Client: The target is a DUF559 domain-containing protein from Candidatus Wolfebacteria, possibly just one domain of it: MFEVKVFFAEIKEKIQRRNELLPWQRLKLGKERESMVESALQKLKDECLIKDFLPTKNLSWADVIKGVDFFIVYVSKKYRKYRICRLNVTGRGWVELKKRQHPENQIIFVDLGETQESIKNKILRAIAAQENWKH

The starting design is an 86-residue minibinder: MEEEVERGADLILARFRDDGRPSAPLPLRPGIRAVSARLEPDGTATVVFELDGEELEFEARVRSDESYKEFVRAAYRHVLKELRRR

A model of the two together, with the target as the first chain:
Amino acid sequence: MFEVKVFFAEIKEKIQRRNELLPWQRLKLGKERESMVESALQKLKDECLIKDFLPTKNLSWADVIKGVDFFIVYVSKKYRKYRICRLNVTGRGWVELKKRQHPENQIIFVDLGETQESIKNKILRAIAAQENWKH
Amino acid sequence: MEEEVERGADLILARFRDDGRPSAPLPLRPGIRAVSARLEPDGTATVVFELDGEELEFEARVRSDESYKEFVRAAYRHVLKELRRR
Repeated sequence: MFEVKVFFAEIKEKIQRRNELLPWQRLKLGKERESMVESALQKLKDECLIKDFLPTKNLSWADVIKGVDFFIVYVSKKYRKYRICRLNVTGRGWVELKKRQHPENQIIFVDLGETQESIKNKILRAIAAQENWKH
Repeated sequence: MEEEVERGADLILARFRDDGRPSAPLPLRPGIRAVSARLEPDGTATVVFELDGEELEFEARVRSDESYKEFVRAAYRHVLKELRRR
């Protein structure tokens, strides 16, 4: 049994090498995606399209904020009140699973070659989708 | 700031329990009062603050008591940031 686990770990490592990405590289890519989104959020705030954003990595209560990378504070023009959007940034292929797991969260995929403008538009579309939430 | 956010959110949630009684506004610090907070059965969460006499109403959709608490914390944190900016 333990020999089988070692065998499968070796197989997993070979697959990662063929994909040219090691586990620590995948982790670094995830952090890069979050950084790209944070830059886009800052731009949206500077343009007054959102009021503020809050990276959850900076919160002391982060262990209770599963599936949320950023809170976004914005003014809903439709309802003329502040609203808070729960944003999760994920990798390719995970959007639909994350939506099922966390239906109150807005989930976006960010490609590492994506422009800031494209990311800004994804964030704005996520906010717009939330505005269709039942009153 | 984080300790104040957590303490304030706990106080807000304790003051505005949905038990059918009117609740007085909750002073949190000079310049900030919590006016109301509620979680509707359909998952609509609302919290209202008064910041230097201006009412700020926040709304979110939540699916759990944990998400509701997170919402209240995020909203109060924003109000605290606005007070410090002034």

How does it sit?

Consultant: Every structure and outcome here is a prediction from a modelled interface, and none is measured. The binder's fourth strand pairs with a target strand, Glu57 and Glu59 making backbone hydrogen bonds to the target's Tyr82 and Ile84 and salt bridges to its Lys81 and Arg83. The binder's second helix covers the target's Leu54, Phe71, Val73 and Ile84. Both binder helices reach Trp61 in a target loop. Each variant is compared with the parent sequence, the best design so far.

Client: What does p.Ala60Val do?

Consultant: Predicted affinity falls sharply. The binder's Ala60, in the pairing strand, only grazes the target's Ile84 and Trp133. Branched valine may crowd that spot, though the variant has no reliable pose to confirm it.

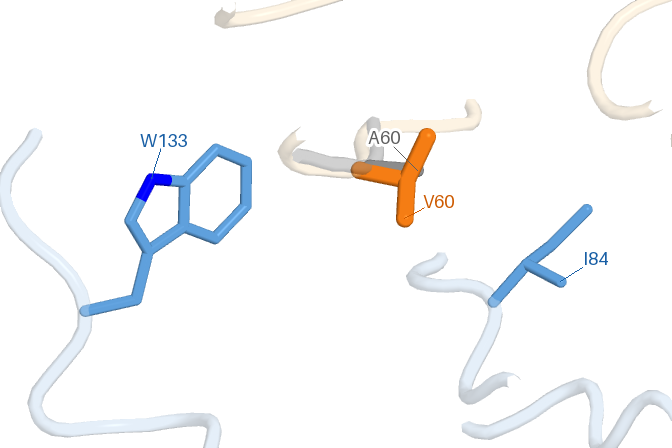
The p.Ala60Val swap on the parent's pose near target Ile84 and Trp133, with the old side chain gray, the new one orange and target residues blue. The close-ups each come from a single predicted structure, whose polar contacts are dashed; some don't hold up in repeat predictions, and the text doesn't count them.

Client: And p.Glu59Trp/p.Arg73His?

Consultant: The modelled interface deteriorates badly, leaving the pose uncertain. Tryptophan cannot keep Glu59's salt bridges to the target's Lys81 and Arg83, and histidine shortens the helix side chain lying against the target's Trp61. Either swap could be responsible.

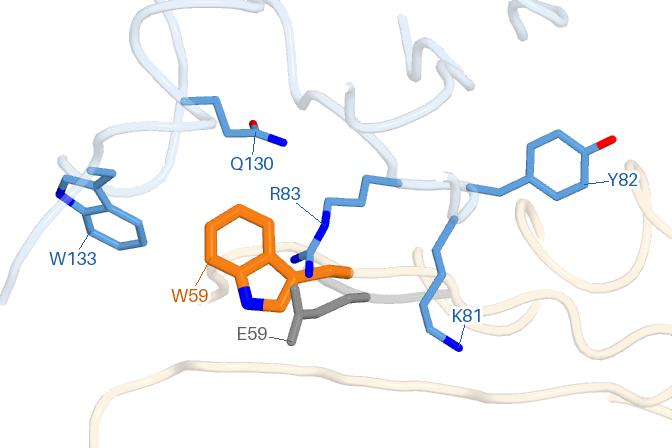
The p.Glu59Trp swap with target Lys81, Tyr82, Arg83 and Trp133.

Client: What about p.Ser67Glu/p.Ala74Glu, in the second helix?

Consultant: The pair is predicted to be very damaging. Ser67 hydrogen-bonds to the target's Glu104, and Ala74 touches its Phe71. The swaps could put acid beside acid and bury a charge against an aromatic ring, but no dependable pose distinguishes those explanations.

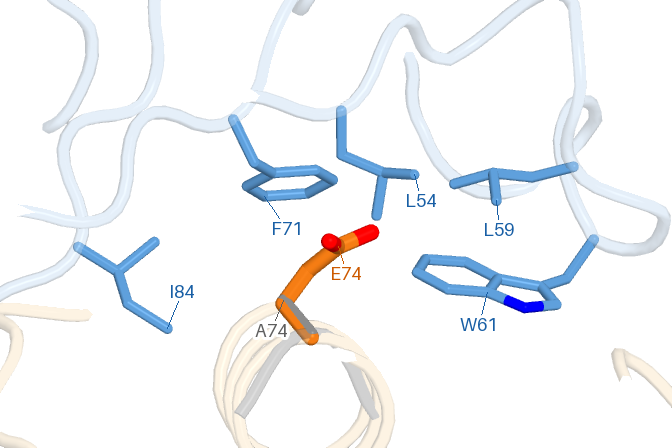
The p.Ala74Glu swap on the parent's pose, with target Trp61, Phe71 and Ile84.

Client: How does p.Arg63Lys/p.His78Arg fare?

Consultant: It is expected to be a much weaker binder, with no settled placement. Arg63, in a binder loop, rests against the target's Pro103 and Glu104, while His78, in the second helix, meets its Val73. Lysine keeps the charge at 63, whereas arginine brings a full charge to a hydrophobic contact. Their effects aren't separated here.

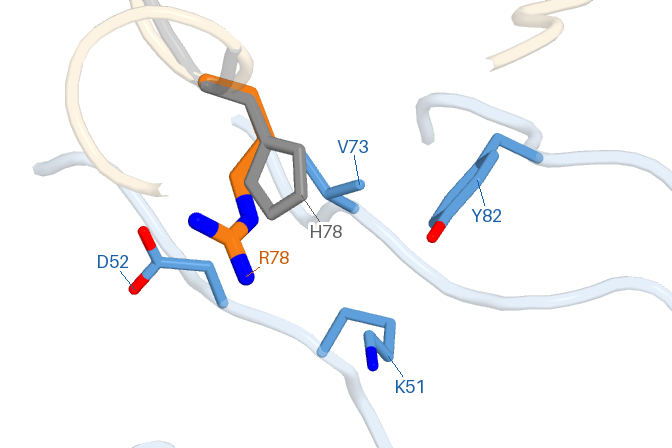
The p.His78Arg swap on the parent's pose, with target Lys51, Asp52, Val73 and Tyr82.

Client: And p.Glu70Lys/p.Lys81Ile?

Consultant: The predicted effect is strongly negative. Both swaps remove a salt-bridging charge from the second helix: Glu70 pairs with the target's Arg86, and the binder's Lys81 with the target's Asp52. Isoleucine would also end a like-charge encounter with the target's Lys45, but the pose is too uncertain to weigh that.

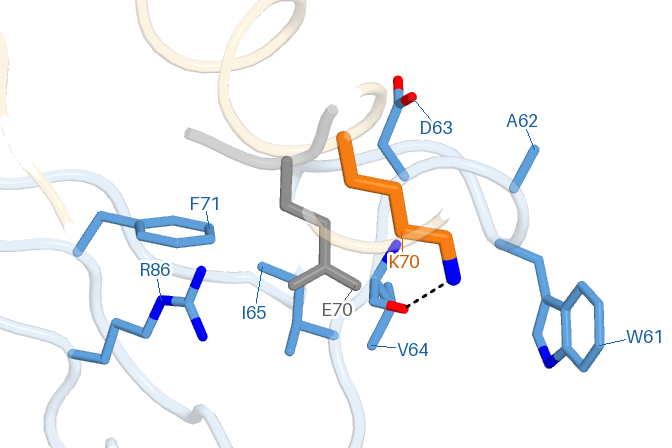
The p.Glu70Lys swap with target Asp63, Ile65 and Arg86.

Client: What happens with p.Phe58Leu?

Consultant: Predicted affinity drops steeply. From the pairing strand, Phe58 lies against the target's Tyr82 and Ile84. Leucine is still hydrophobic but lacks the broad ring, so it may leave a gap. That remains an inference, as no clear pose emerges.

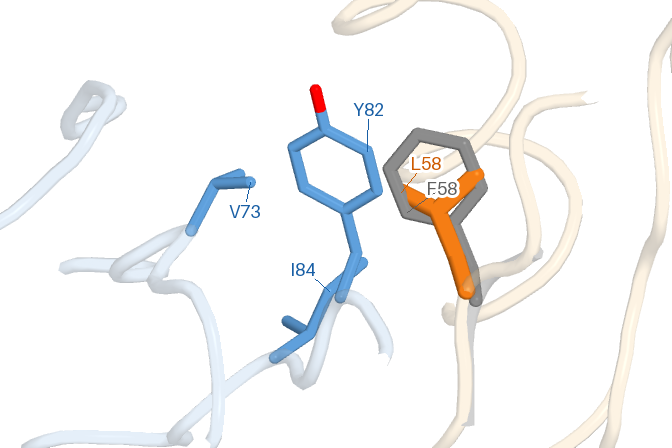
The p.Phe58Leu swap on the parent's pose, with target Val73, Tyr82 and Ile84.

Client: And p.Ala75Ile?

Consultant: The modelled interface deteriorates greatly. Ala75, in the second helix, just brushes the target's Ile84. A larger residue might disturb the binder's own packing, but that faint contact and an unreliable pose explain little.

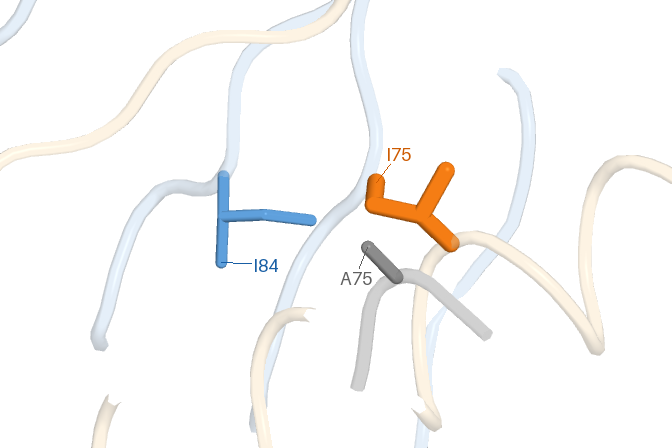
The p.Ala75Ile swap beside target Ile84.

Client: How about p.Ala74Asn?

Consultant: This is expected to be a weaker binder, and its placement is doubtful. Ala74 faces the target's Phe71, where a polar amide would probably shed water without finding hydrogen-bond partners. That fits the glutamate variant too.

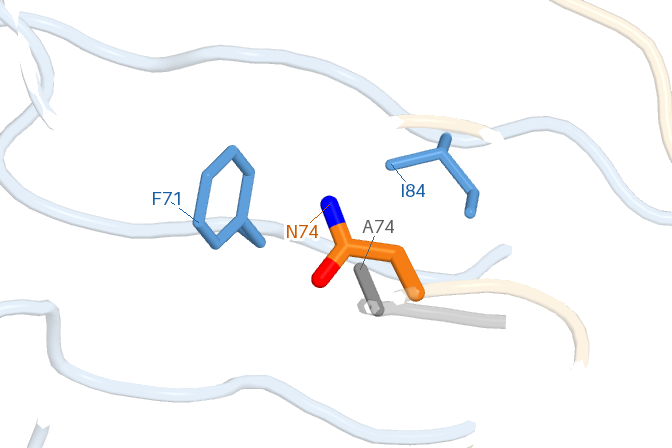
The p.Ala74Asn swap with target Phe71 and Ile84.

Client: What does p.Leu56Trp give?

Consultant: A large fall in predicted affinity. Leu56, in the pairing strand, leans on the target's Tyr82. The indole may be too bulky there, although there is no trustworthy pose to show a clash.

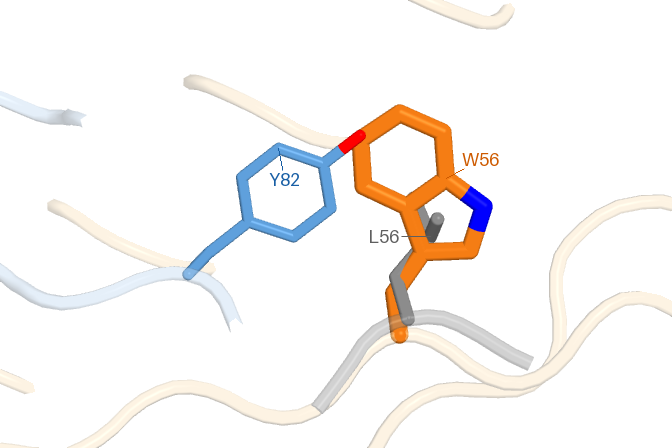
The p.Leu56Trp swap beside target Tyr82.

Client: And p.Glu70Lys alone?

Consultant: It is predicted to be severely damaging, even with the binder's Lys81 intact. Glu70 touches the target's Ile65 and pairs with its Arg86. Lysine would plausibly turn that attraction into repulsion, though the pose is again unresolved.

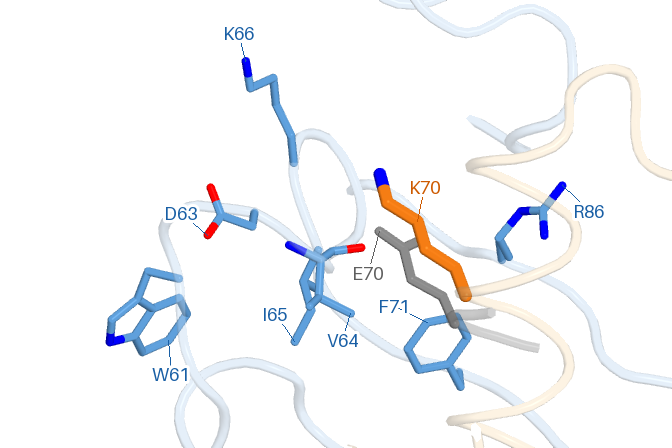
The p.Glu70Lys swap with target Asp63, Ile65, Lys66 and Arg86.

Client: What about p.Glu66Thr/p.Glu70Asn?

Consultant: Predicted affinity rises greatly, and this becomes the parent sequence. In the second helix, Glu66 has no stable target contact, whereas Thr66 nestles against the target's Asp63 and Ile65. Asn70 gives up the Arg86 salt bridge but keeps the Ile65 contact and hydrogen-bonds to the backbone of Asp63. The binder's Lys69 gains a salt bridge to that aspartate, while hydrogen bonds from its Glu6 to target Ser60 and its Ser67 to target Glu104 disappear. Removing negative charge near Asp63 may let the helix settle against the loop, but neither swap can be credited alone.

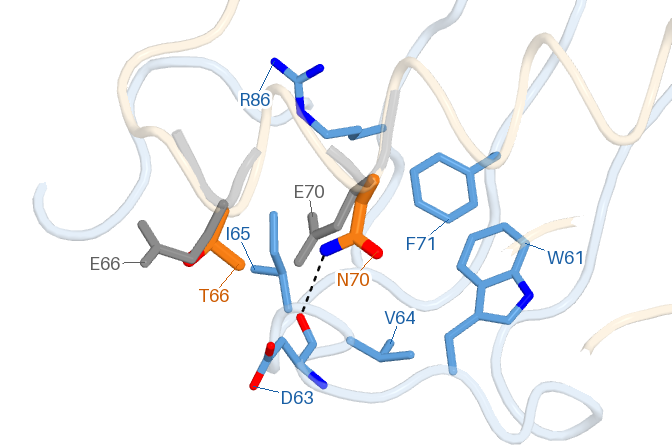
The p.Glu66Thr/p.Glu70Asn swaps with target Asp63, Val64, Ile65 and Arg86.

Client: How does p.Val62Leu/p.Ala74Leu compare?

Consultant: The predicted effect is markedly negative. Leu74 reaches the target's Trp61 and Ile84 as well as Phe71, and the binder's His78 gains contact with target Tyr82. However, Leu62 loses valine's faint touch from the pairing strand to target Arg86. The binder's Val5 and Glu6 also leave target Trp61, and its Phe58 leaves target Ile84. The added bulk may shift the fit, through either leucine.

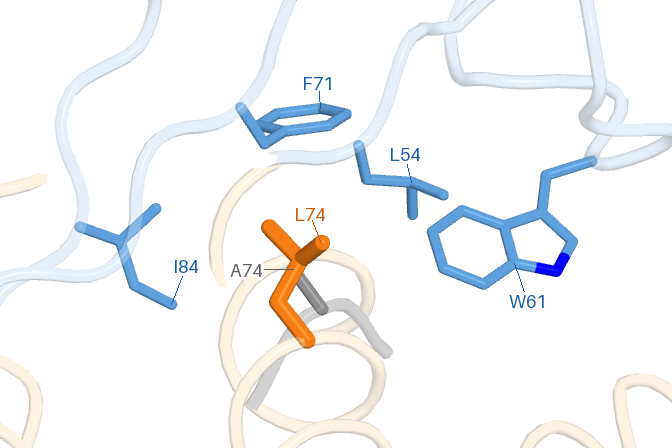
The p.Ala74Leu swap with target Leu54, Trp61, Phe71 and Ile84.

Client: And p.His78Arg by itself?

Consultant: The modelled interface deteriorates sharply, with no convincing pose. His78 touches the target's Val73, and a long, charged side chain probably suits that surface poorly, despite the target's Asp52 nearby.

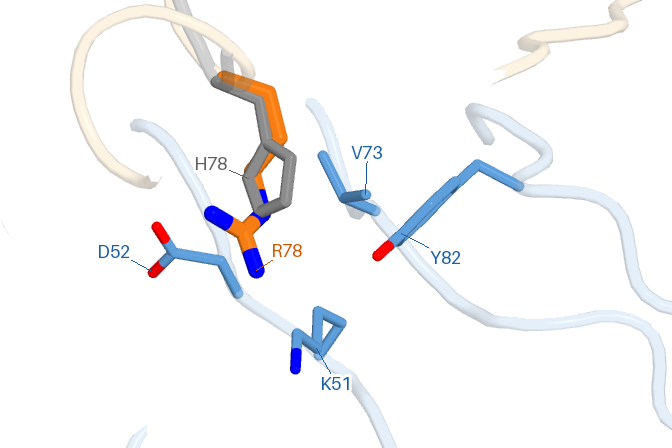
The p.His78Arg swap on the parent's pose, near target Asp52, Val73 and Tyr82.

Client: What about p.Arg63Ala/p.Phe71Lys?

Consultant: This is expected to be a far weaker binder. Alanine lacks Arg63's reach to the target's Pro103 and Glu104. Lysine replaces the binder's Phe71, a helix residue covering target Ile84, with a charge. Both could hurt, and the uncertain pose cannot apportion the loss.

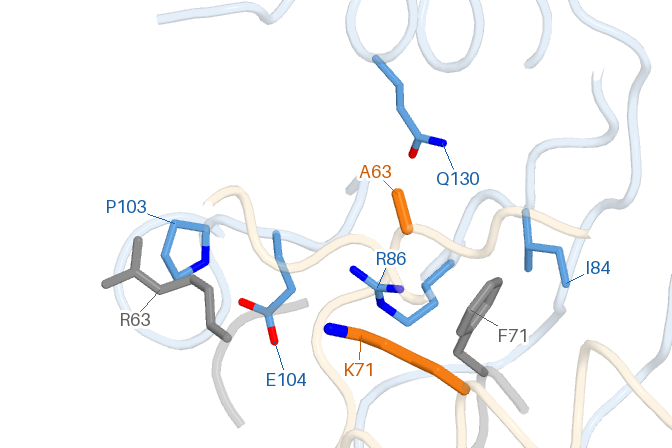
The p.Arg63Ala/p.Phe71Lys swaps on the parent's pose, with target Ile84, Pro103 and Glu104.

Client: And p.Ala60Arg?

Consultant: Predicted affinity falls a long way. In this parent, Ala60 lightly touches the target's Ile84 and Arg86. No firm pose results, but arginine and valine together suggest there is little room here, and arginine adds like charge near target Arg86.

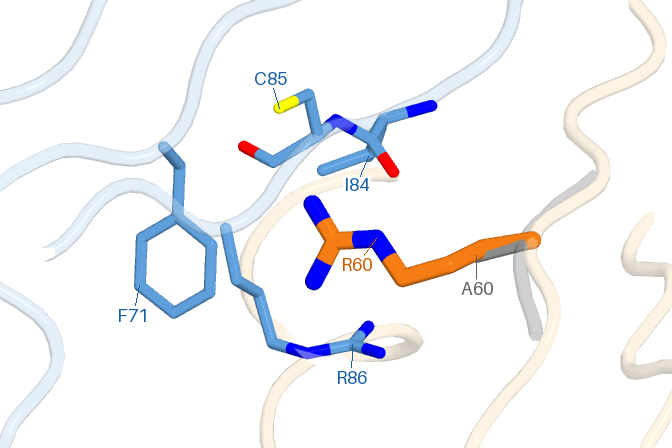
The p.Ala60Arg swap on the parent's pose, with target Phe71, Ile84 and Arg86.

Client: What does p.His78Phe do?

Consultant: It is predicted to be advantageous and joins the parent sequence. Histidine contacts the target's Val73; phenylalanine keeps that and extends to its Lys51, Asp52 and Tyr82. A nonpolar ring seems to cover this patch better than either histidine or arginine.

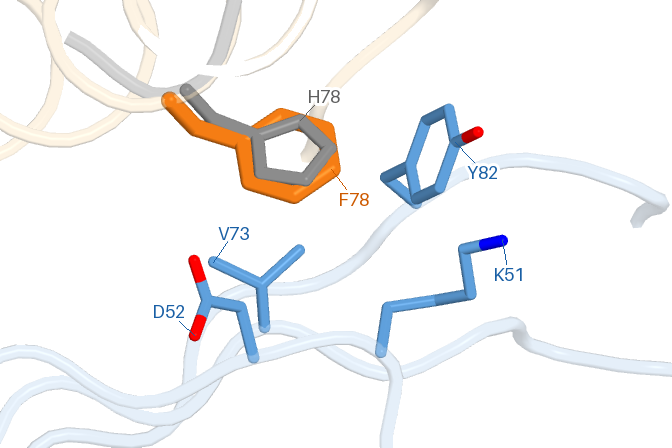
The p.His78Phe swap with target Lys51, Asp52, Val73 and Tyr82.

Client: And p.Ala74Ile?

Consultant: The modelled interface improves, so this swap is carried forward too. Where alanine meets the target's Phe71, isoleucine also reaches its Trp61 and Ile84, apparently filling a hydrophobic hollow. The binder's Arg61 gains a backbone hydrogen bond with target Arg86, and its Arg77 meets target Trp61, although its Phe58 loses target Ile84. Leucine reaches the same residues as isoleucine, so that variant's loss could reflect shape, the accompanying p.Val62Leu or the different parent.

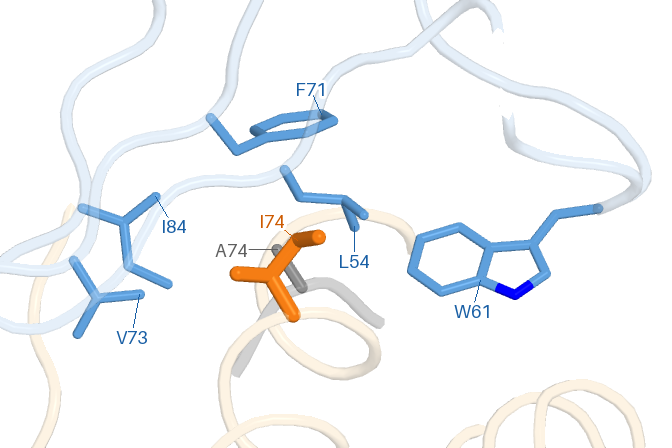
The p.Ala74Ile swap with target Leu54, Trp61, Phe71 and Ile84.

Client: How does p.Thr66Glu fare?

Consultant: The predicted effect is negative. Threonine's contacts with the target's Asp63 and Ile65 vanish, and glutamate finds no lasting partner, perhaps repelled by the aspartate. Around target Trp61, the binder's Glu2 lets go, Glu6 trades packing for a hydrogen bond, and Asn70 moves in. This reversal suggests that Thr66 contributes in its own right.

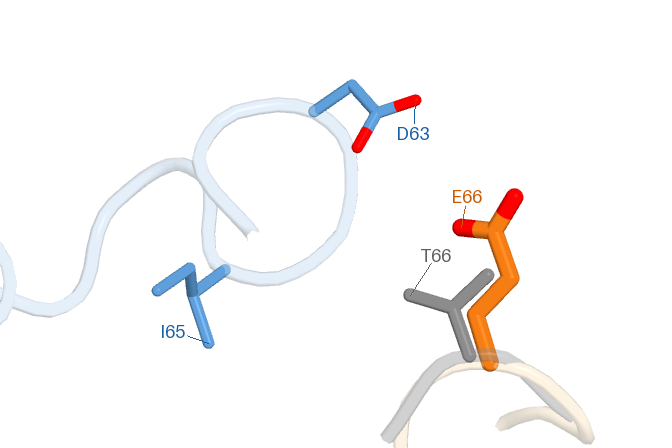
The p.Thr66Glu swap with target Asp63 and Ile65.

Client: And p.Leu56Ala/p.Ala75Leu?

Consultant: Predicted affinity falls heavily. Ala56 still touches the target's Tyr82, and Leu75 presses on its Ile84, which alanine only skims. The binder's Phe78 gains the target's Phe53, Leu54 and Phe71, but its Glu2 and Val5 lose target Trp61. The binder may be tilting, which would fit isoleucine's poor showing at 75, though neither swap is isolated.

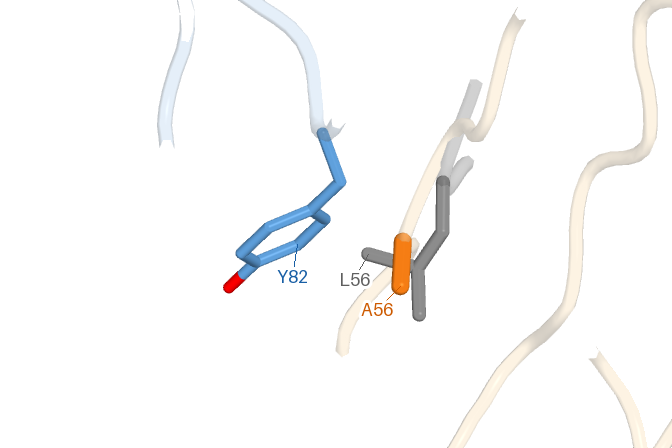
The p.Leu56Ala swap beside target Tyr82.

Client: Which design is best overall?

Consultant: The one carrying p.Glu66Thr/p.Glu70Asn/p.Ala74Ile/p.His78Phe. It has a confidently modelled interface and is expected to be a much stronger binder than the starting design.

Its sequence is: MEEEVERGADLILARFRDDGRPSAPLPLRPGIRAVSARLEPDGTATVVFELDGEELEFEARVRSDTSYKNFVRIAYRFVLKELRRR

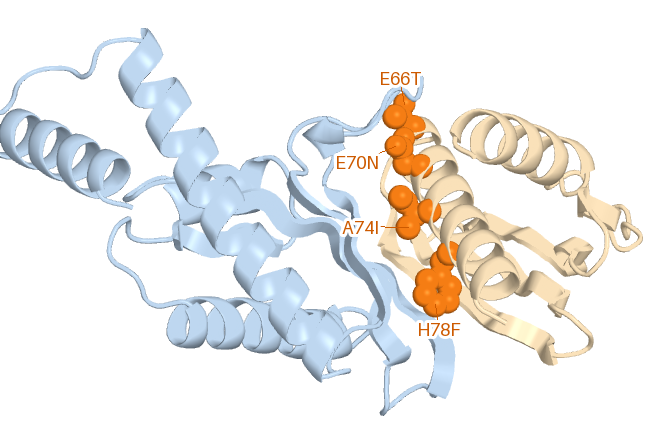
The whole final complex, with the target pale blue, the binder pale orange and side chains that differ from the start as orange spheres.

Client: So what does this target want from a binder?

Consultant: The predictions favor a paired strand beside a closely fitted helix. On the binder's strand, they keep acidic Glu57 and Glu59 facing target Lys81 and Arg83, Leu56 and aromatic Phe58 against target Tyr82, and a small alanine at 60.

On the binder's second helix, they favor hydrophobic Ile74 among target Trp61, Phe71 and Ile84, and aromatic Phe78 over target Val73 and Tyr82, with Phe71 and small Ala75 retained. Near the target's Asp63 and Ile65, neutral, polar Thr66 and Asn70 do best, with Lys69 supplying a salt bridge. The best design also keeps its Arg63 by target Glu104 and its first helix against target Trp61.

They disfavor polar side chains at binder position 74, arginine at 78, lysine at 70, glutamate at 66, and extra bulk at 56, 60 or 75. Added contacts are not enough, since both variants that gain packing while pulling Val5 and a neighbouring first-helix residue off the target's Trp61 are predicted to bind much more weakly.